# Side-chain edits in a minibinder against a bis(5'-nucleosyl)-tetraphosphatase

The target was the symmetrical bis(5'-nucleosyl)-tetraphosphatase from Anaerococcus.

Target sequence: MYNLEAWEDKLIADIGKKRFNHCKRVMKMALLLNSDIEEDKVKTAAILHDCAKYNEDKYMMLYGENIDSYQLQFKAVLHSFLGAEVAKKEYNINDNDVLDAIKYHTTGRENMTQLDKIIYLADAIEEKRNYPGVDHIRKLAKNDLDEAILYSLDHNITYIIEKNDLIHPLTIDARNYLIKEKNE

Starting binder sequence: FVFPDEEKPIRVFLRLLKARQGRKYANYSLDNPENKAIVAKKFYKFVKKSEKRRKENLETSSSSLYDQ

Structure prediction before any mutation:
Amino acid sequence: MYNLEAWEDKLIADIGKKRFNHCKRVMKMALLLNSDIEEDKVKTAAILHDCAKYNEDKYMMLYGENIDSYQLQFKAVLHSFLGAEVAKKEYNINDNDVLDAIKYHTTGRENMTQLDKIIYLADAIEEKRNYPGVDHIRKLAKNDLDEAILYSLDHNITYIIEKNDLIHPLTIDARNYLIKEKNE
Amino acid sequence: FVFPDEEKPIRVFLRLLKARQGRKYANYSLDNPENKAIVAKKFYKFVKKSEKRRKENLETSSSSLYDQ
């Protein structure tokens, strides 16, 4: 499944070299977080997670019929939903675990798979991320993925509120699910 | 970017307008020729602006998480 040699030129043409290097750093971090997922799935989801970035308008016009109308209002997370369609159509990815990890990598979702968690968190804490609180998330990630993800969700929700933007319900669902699990 | 059939992209674009601009386009239909002409004109402007915005985005980096 994982085949960067076949994908690299198209990916760089679509997202640029800086974003491509980010995807490589996410892959490196995702492999460090991984303990029991097949490495091909981890590498594939990580390297392709932003494949629709900077081409959202083009890919919306090509593949937007597959995106529910409700999702169209959430501009800031649309690239992740489009990314699953692009990975399927342009990169021939048919593994649903990989496609779902791409689809939900920005919002999260309730009851995330282990692959979902790894990609979500790796995107937030890859080695060049530099924002207040990132080092604390990295510390939490060493001992408990769920605690690191909860902290990252709260950080993102706070940021969205500060920007007076829409909060996607999936992000709230992700947080509520992890809070309920923690209290059980 | 190039579309083999422009009717499909224009339909998707109208869905985008309705989702993001509320009631302004709520009653627009592509079966109405005047509505179709307005939407098509806006679609072509949207495409041109999107190509410019993509070029600018590739030249600048963002470090924001949710804007990623």
């Amino acid at each position: 499944m994982y085949n960067l040699e076949a994908w690299e030129d198209k990916l760089i043409a679509d997202i640029g070299k800086k974003r491509f290097n980010h995807c490589k750093r996410v892959m490196k971090m995702a492999l460090l977080l991984n303990s029991d997922i097949e490495e091909d799935k981890v590498k594939t989801a990580a390297i392709l997670h932003d494949c629709a970035k900077y081409n959202e308008d083009k890919y919306m016009m090509l593949y937007g019929e597959n995106i529910d109308s409700y999702q169209l209002q959430f501009k800031a997370v649309l690239h992740s939903f489009l990314g699953a369609e692009v990975a399927k159509k342009e990169y021939n990815i048919n593994d649903n675990d990989v496609l779902d990890a791409i689809k939900y990598h920005t919002t999260g979702r309730e009851n995330m798979t282990q692959l979902d968690k790894i990609i979500y968190l790796a995107d937030a804490i890859e080695e060049k991320r530099n924002y207040p609180g990132v080092d604390h998330i990295r510390k939490l990630a060493k001992n408990d993925l769920d605690e690191a993800i909860l902290y990252s969700l709260d950080h993102n929700i706070t940021y969205i509120i500060e920007k007076n933007d829409l909060i996607h319900p999936l992000t709230i669902d992700a947080r509520n699910y992890l809070i309920k699990e923690k209290n059980e | 970017f190039v579309f083999p059939d422009e009717e499909k992209p224009i339909r998707v674009f109208l869905r985008l307008l309705k989702a993001r601009q509320g009631r302004k386009y709520a009653n627009y239909s592509l079966d109405n020729p005047e509505n179709k002409a307005i939407v098509a004109k806006k679609f072509y402007k949207f495409v041109k602006k999107s190509e410019k915005r993509r070029k600018e985005n590739l030249e600048t980096s963002s470090s924001s998480l949710y804007d990623q």

All structures and outcomes described here were predicted by computation, not measured.

## Step 1. Y66F

In the starting design, the first template, loop residue Y66 lay against target A76, V77, T106 and I160 and hydrogen-bonded to T171. Y66F was predicted to leave binding about the same and was not kept. The phenylalanine held no lasting contact, so the contacts did not explain why the edit cost so little.

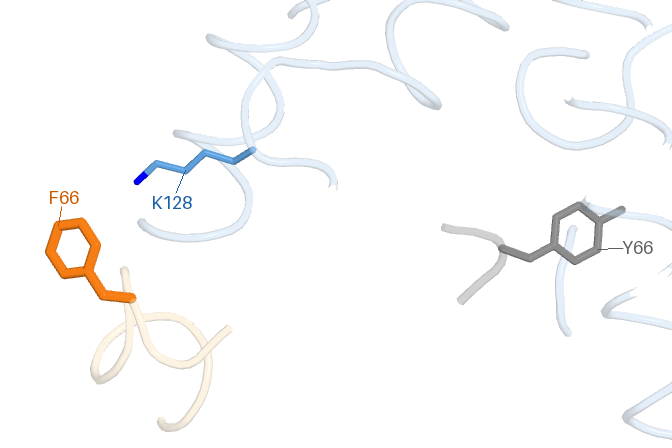
Y66F near target K128, with the old binder overlaid on the new pose, the old side chain gray, the new one orange and the target blue. Only one of the repeated predictions is pictured each time, with dashes for its possible hydrogen bonds; the text goes by what most predictions agree on, which may be fewer bonds.

## Step 2. R54L+S61G

On binder helix 2, R54 touched target Y54 and N55 and hydrogen-bonded to N55 and the A13 and D14 backbone; binder loop residue S61 grazed target K18. The pair was predicted to improve binding and entered the template. L54 still packed against target Y54 and N55. The backbone of binder G61 and S62 now bonded to Y54, although binder L58 lost touch with it. Glycine's flexibility may have let the loop settle there, but neither edit was tested alone.

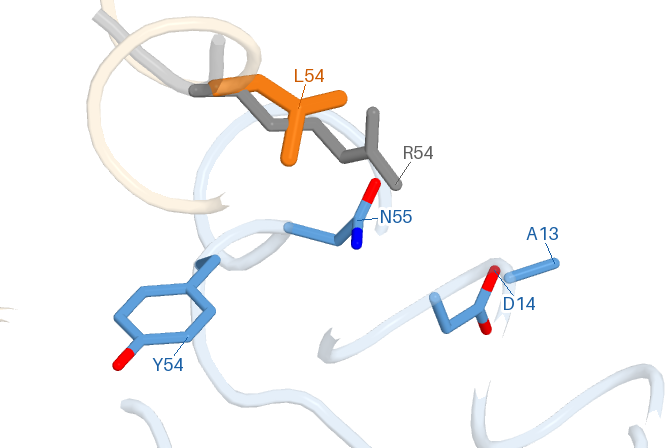
R54L with target A13, D14, Y54 and N55.

## Step 3. V12N

V12, on binder helix 1, rested against target M60, M61 and G64. Asparagine here was predicted to improve binding greatly and was carried forward. It kept that packing and added hydrogen bonds to target E65 and the backbone of M60, M61 and E65, while binder F13 gained contact with M61. The amide probably satisfied exposed backbone groups at the end of a target helix, which valine could not do.

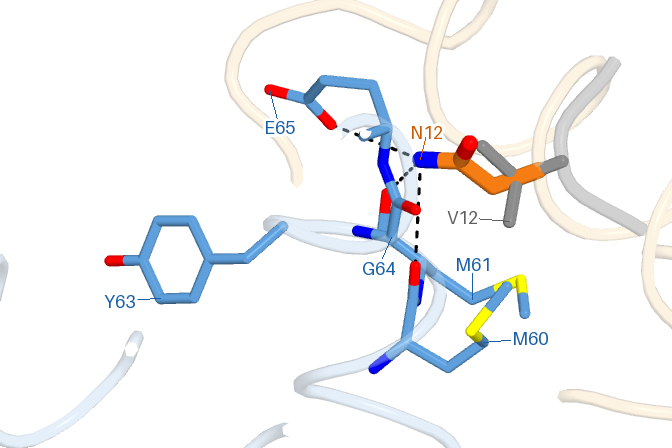
V12N with target M60, M61, G64 and E65.

## Step 4. F1L+R15E

The binder's terminal F1 touched target D57 and K58. Its R15, on helix 1, hydrogen-bonded to target S69 and the G64 and I67 backbone, and leaned on L72. Together the edits were predicted to impair binding severely, and the template stood. L1 made no stable contact, and E15 only brushed S69 and L72. Glutamate cannot donate hydrogen bonds to backbone carbonyls, a plausible cause, though F1L may have contributed.

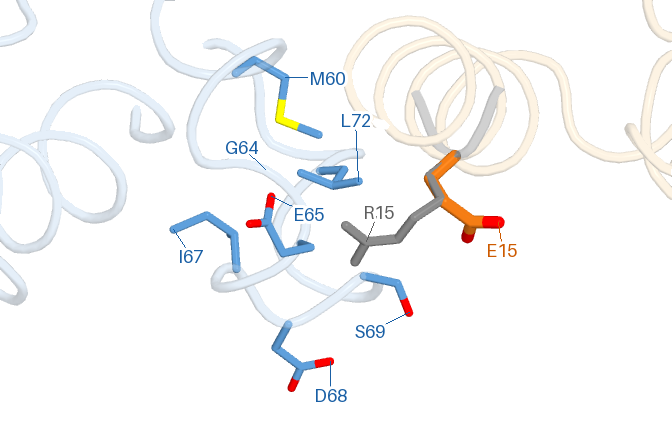
R15E with target G64, I67, S69 and L72.

## Step 5. L54W

Binder L54 sat against target Y54 and N55. With tryptophan, predicted binding hardly changed, so leucine stayed. W54 kept both contacts and bonded to the target D14 backbone, while binder F1 lost target D57. The extra bulk apparently offered little where leucine already supplied the packing.

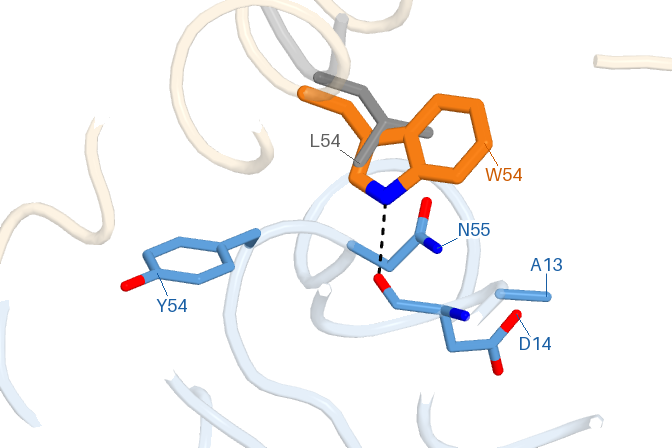
L54W with target A13, D14, Y54 and N55.

## Step 6. P9A

On binder helix 1, P9 touched target M61. The edit was predicted to improve binding, and alanine joined the template. A9 touched the same methionine and binder F1 lost target D57, so the contacts did not account for the gain. Alanine may simply have suited the helix better than proline, which lacks a backbone amide hydrogen.

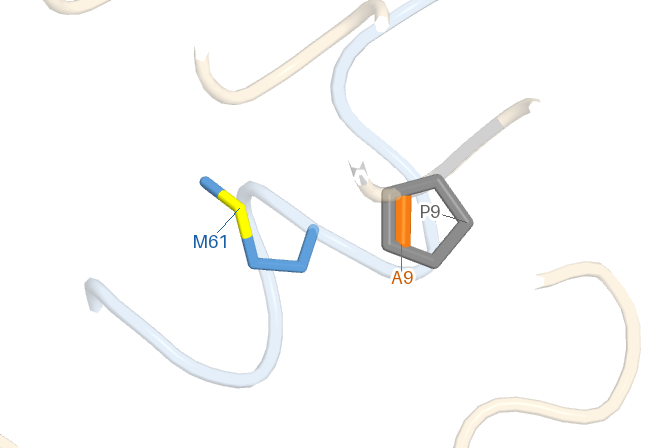
P9A beside target M61.

## Step 7. Q68V

The binder's last residue, Q68, only skimmed target R129. Valine made no appreciable difference to predicted binding and was set aside. It packed against target T106, but one small contact at a presumably mobile chain end may have been worth little.

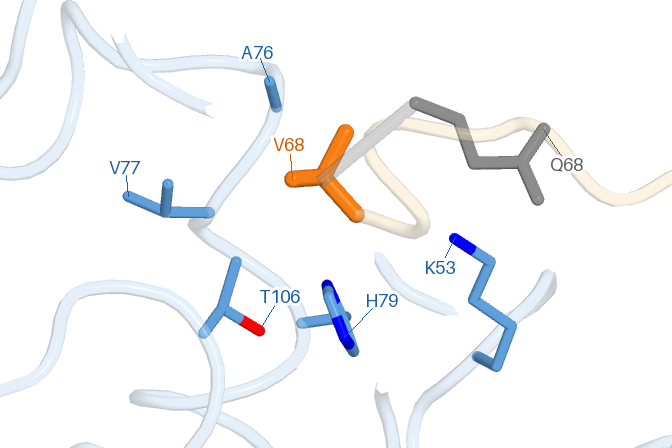
Q68V, with the old binder overlaid on the new pose, near target K53, A76, V77, H79 and T106.

## Step 8. R53K

R53, on binder helix 2, formed a salt bridge with target D57. Binding was predicted to stay much the same with lysine, and the template kept arginine. The bridge survived, and binder D67 gained another with target K53. Either positive side chain seemed an adequate partner for D57.

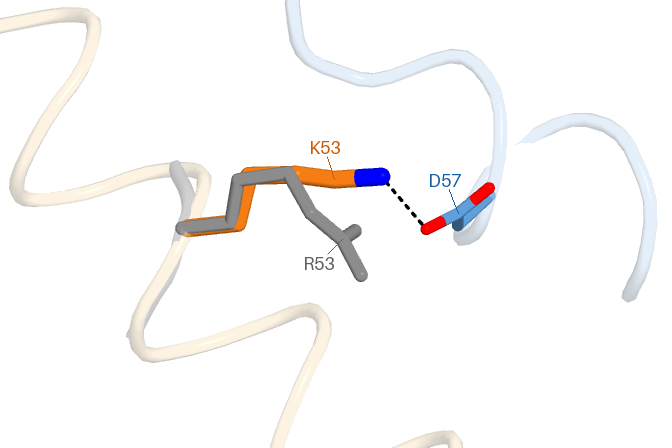
R53K beside target D57.

## Step 9. F3I

In the binder's opening loop, F3 covered target K58, M61 and L62. Isoleucine was predicted to impair binding and was dropped. I3 had no persistent contact, although binder P4 now reached target L62. The shorter, branched side chain probably could not span the surface that the ring had covered.

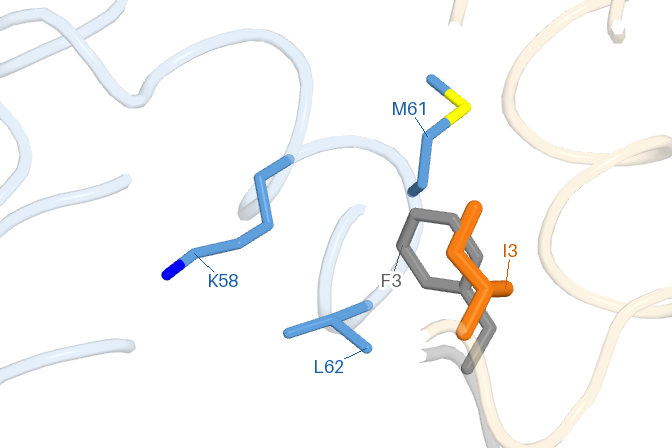
F3I with target K58, M61 and L62.

## Step 10. S62E

Binder loop residue S62 hydrogen-bonded through its backbone to target Y54. The edit left predicted binding essentially unchanged and was not adopted. E62 kept that bond and added a backbone bond to target R19, while binder Y66 gained target N156. Because this position bonded through its main chain, the side chain probably mattered little.

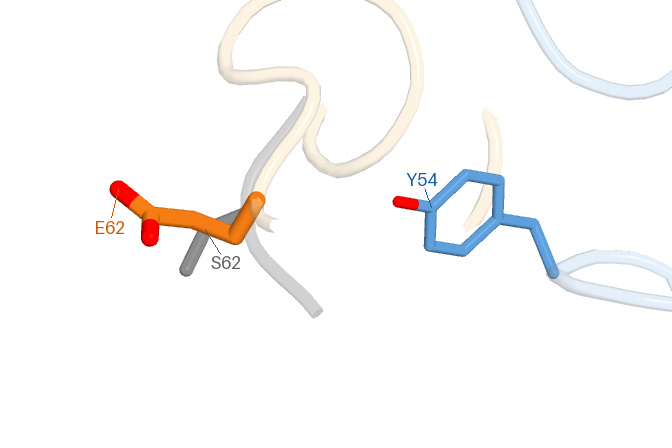
S62E beside target Y54.

## Step 11. F1I+R15K

Binder F1 touched target K58, while binder R15 bonded to target S69 and the G64 and I67 backbone and rested on L72. The pair was predicted neither to improve nor to impair binding noticeably, and the template remained. I1 still touched K58, and K15 kept the backbone bonds while packing against S69 and L72. Binder L16 gained target L72, and binder N12 lost its packing with target M60. Set beside step 4, this suggested that position 15 needed a positive hydrogen-bond donor, although both steps also altered position 1.

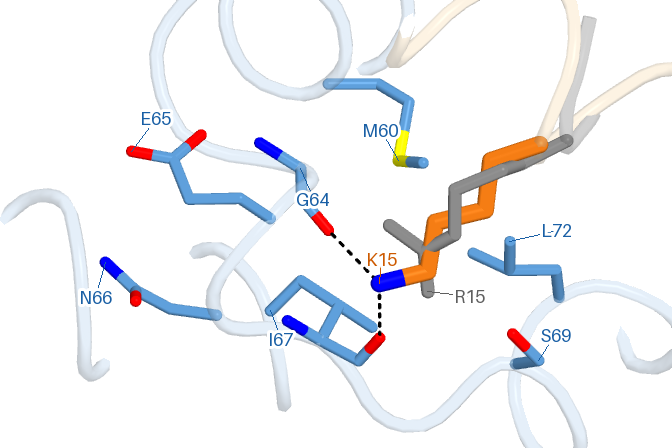
R15K with target G64, I67, S69 and L72.

## Step 12. F43N+L65Q

F43, on binder helix 2, met target M61, and binder loop residue L65 met target R129. These edits were predicted to impair binding sharply, and neither was kept. Neither new side chain held a contact, and the binder shifted. Its S50 lost target D57 and its N12 lost the bond to M61, while its F1 and P4 reached target L62 and its L16 reached D57. Losing hydrophobic packing likely unseated the binder, but the two effects could not be separated.

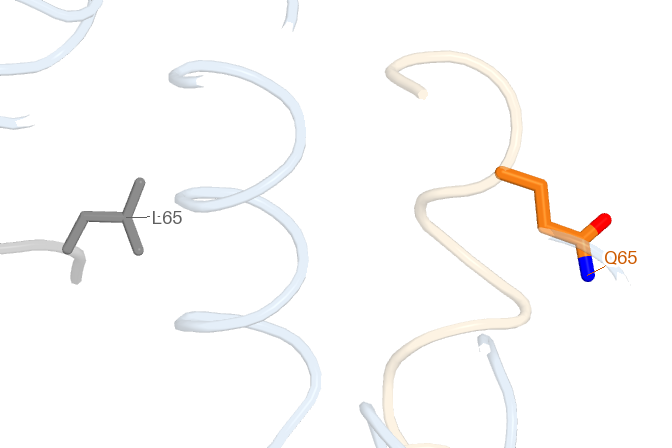
L65Q, with the old binder overlaid on the new pose and no target residue near enough to draw.

## Step 13. F46N

F46, on binder helix 2, lay across target D57 and M61. Asparagine was predicted to impair binding, so the template was unchanged. N46 scarcely reached either residue, though binder V47 gained contact with M61. A small polar amide was probably a poor substitute for a ring against methionine.

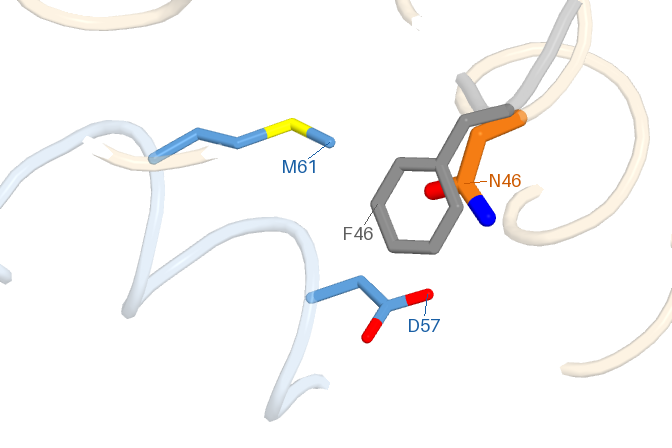
F46N with target D57 and M61.

## Step 14. A9Y+S63W

Binder A9 touched target M61, and binder loop residue S63 grazed target R19. The combination was predicted to impair binding greatly and was discarded. Y9 packed against target M61 and L62, and W63 against target R19, H22 and R129. Binder S64 and L65 also gained contacts, but binder F3 lost target L62 and binder K8 lost its packing with target E65. One or both bulky rings may have crowded out better interactions.

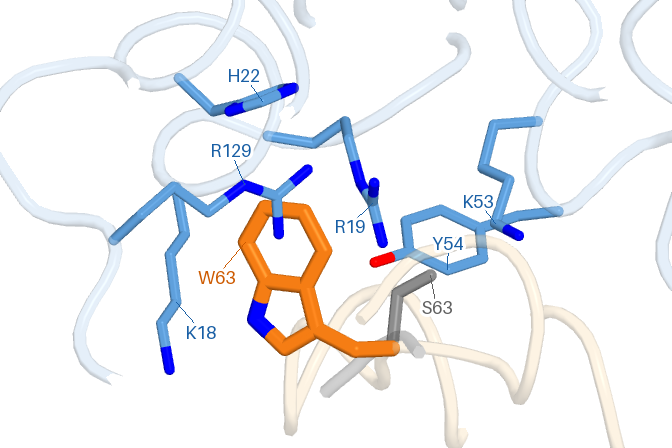
S63W with target R19, H22 and R129 among its neighbours.

## Step 15. N12V

Binder N12 packed against target M60, M61 and G64 and hydrogen-bonded to E65 and the nearby backbone. Valine was predicted to impair binding heavily, and asparagine stayed. V12 touched all four residues but formed no hydrogen bonds, supporting the inference from step 3 that packing alone was not enough here.

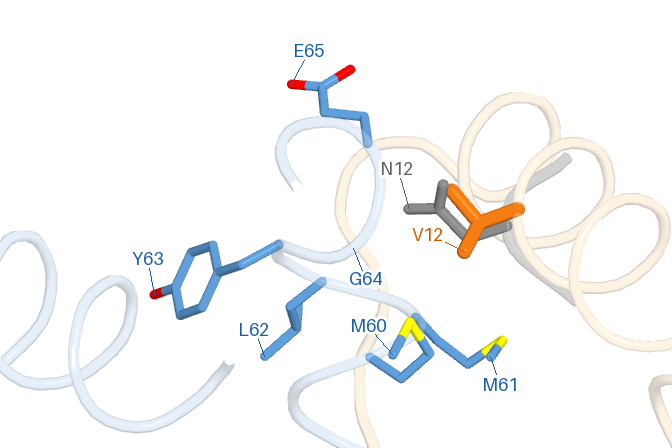
N12V with target M60, M61, G64 and E65.

## Step 16. F46I

The ring of binder F46 rested on target D57 and M61. Replacing it with isoleucine was predicted to impair binding, and the edit was not kept. I46 made only glancing contact with both, and binder V47 again reached M61. Since polar and aliphatic replacements both fell short, the ring's reach and flat shape probably mattered beyond hydrophobicity alone.

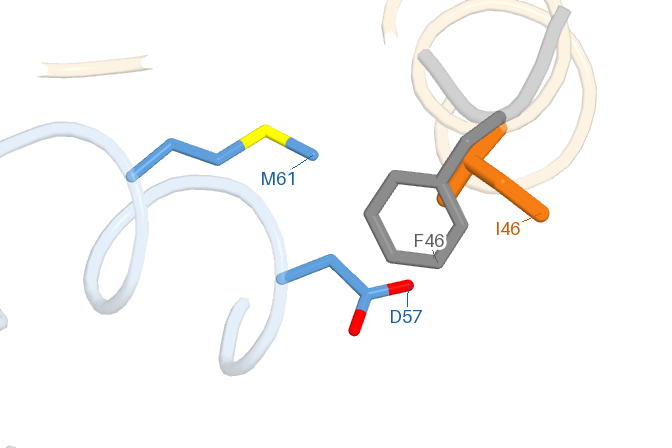
F46I with target D57 and M61.

## The final design and what the predictions favored

The best design was the template from step 6, carrying P9A+V12N+R54L+S61G. Together these edits were predicted to improve binding greatly over the start.

Final binder sequence: FVFPDEEKAIRNFLRLLKARQGRKYANYSLDNPENKAIVAKKFYKFVKKSEKRLKENLETGSSSLYDQ

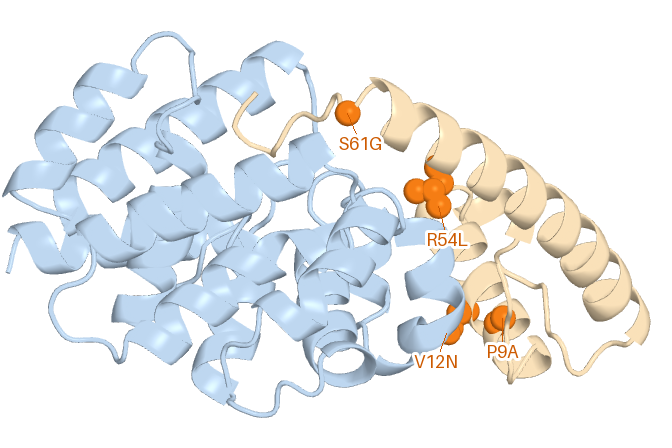
The final complex, with the target pale blue, the binder pale orange and side chains that differ from the start as orange spheres.

The predictions favored a hydrophobic enclosure around target M61, formed by binder F3, A9, F13, F43 and F46. Single edits supported aromatic rings at positions 3 and 46 and alanine over proline at 9, whereas the case for F43 rested on a paired edit. Beside this patch, they favored hydrogen-bond donors facing the target backbone: asparagine at 12 above all, and probably arginine or lysine at 15.

Either positive residue served at binder position 53, opposite target D57. Near target Y54, binder L54 and G61 were favored as a pair, while the edits tried at 62, 66 and 68 made little difference. The predictions argued against valine at 12 and smaller side chains at 3 or 46. With less certainty, because the edits were paired, they also argued against an acid at 15, polar residues at 43 and 65, and bulky rings at 9 and 63.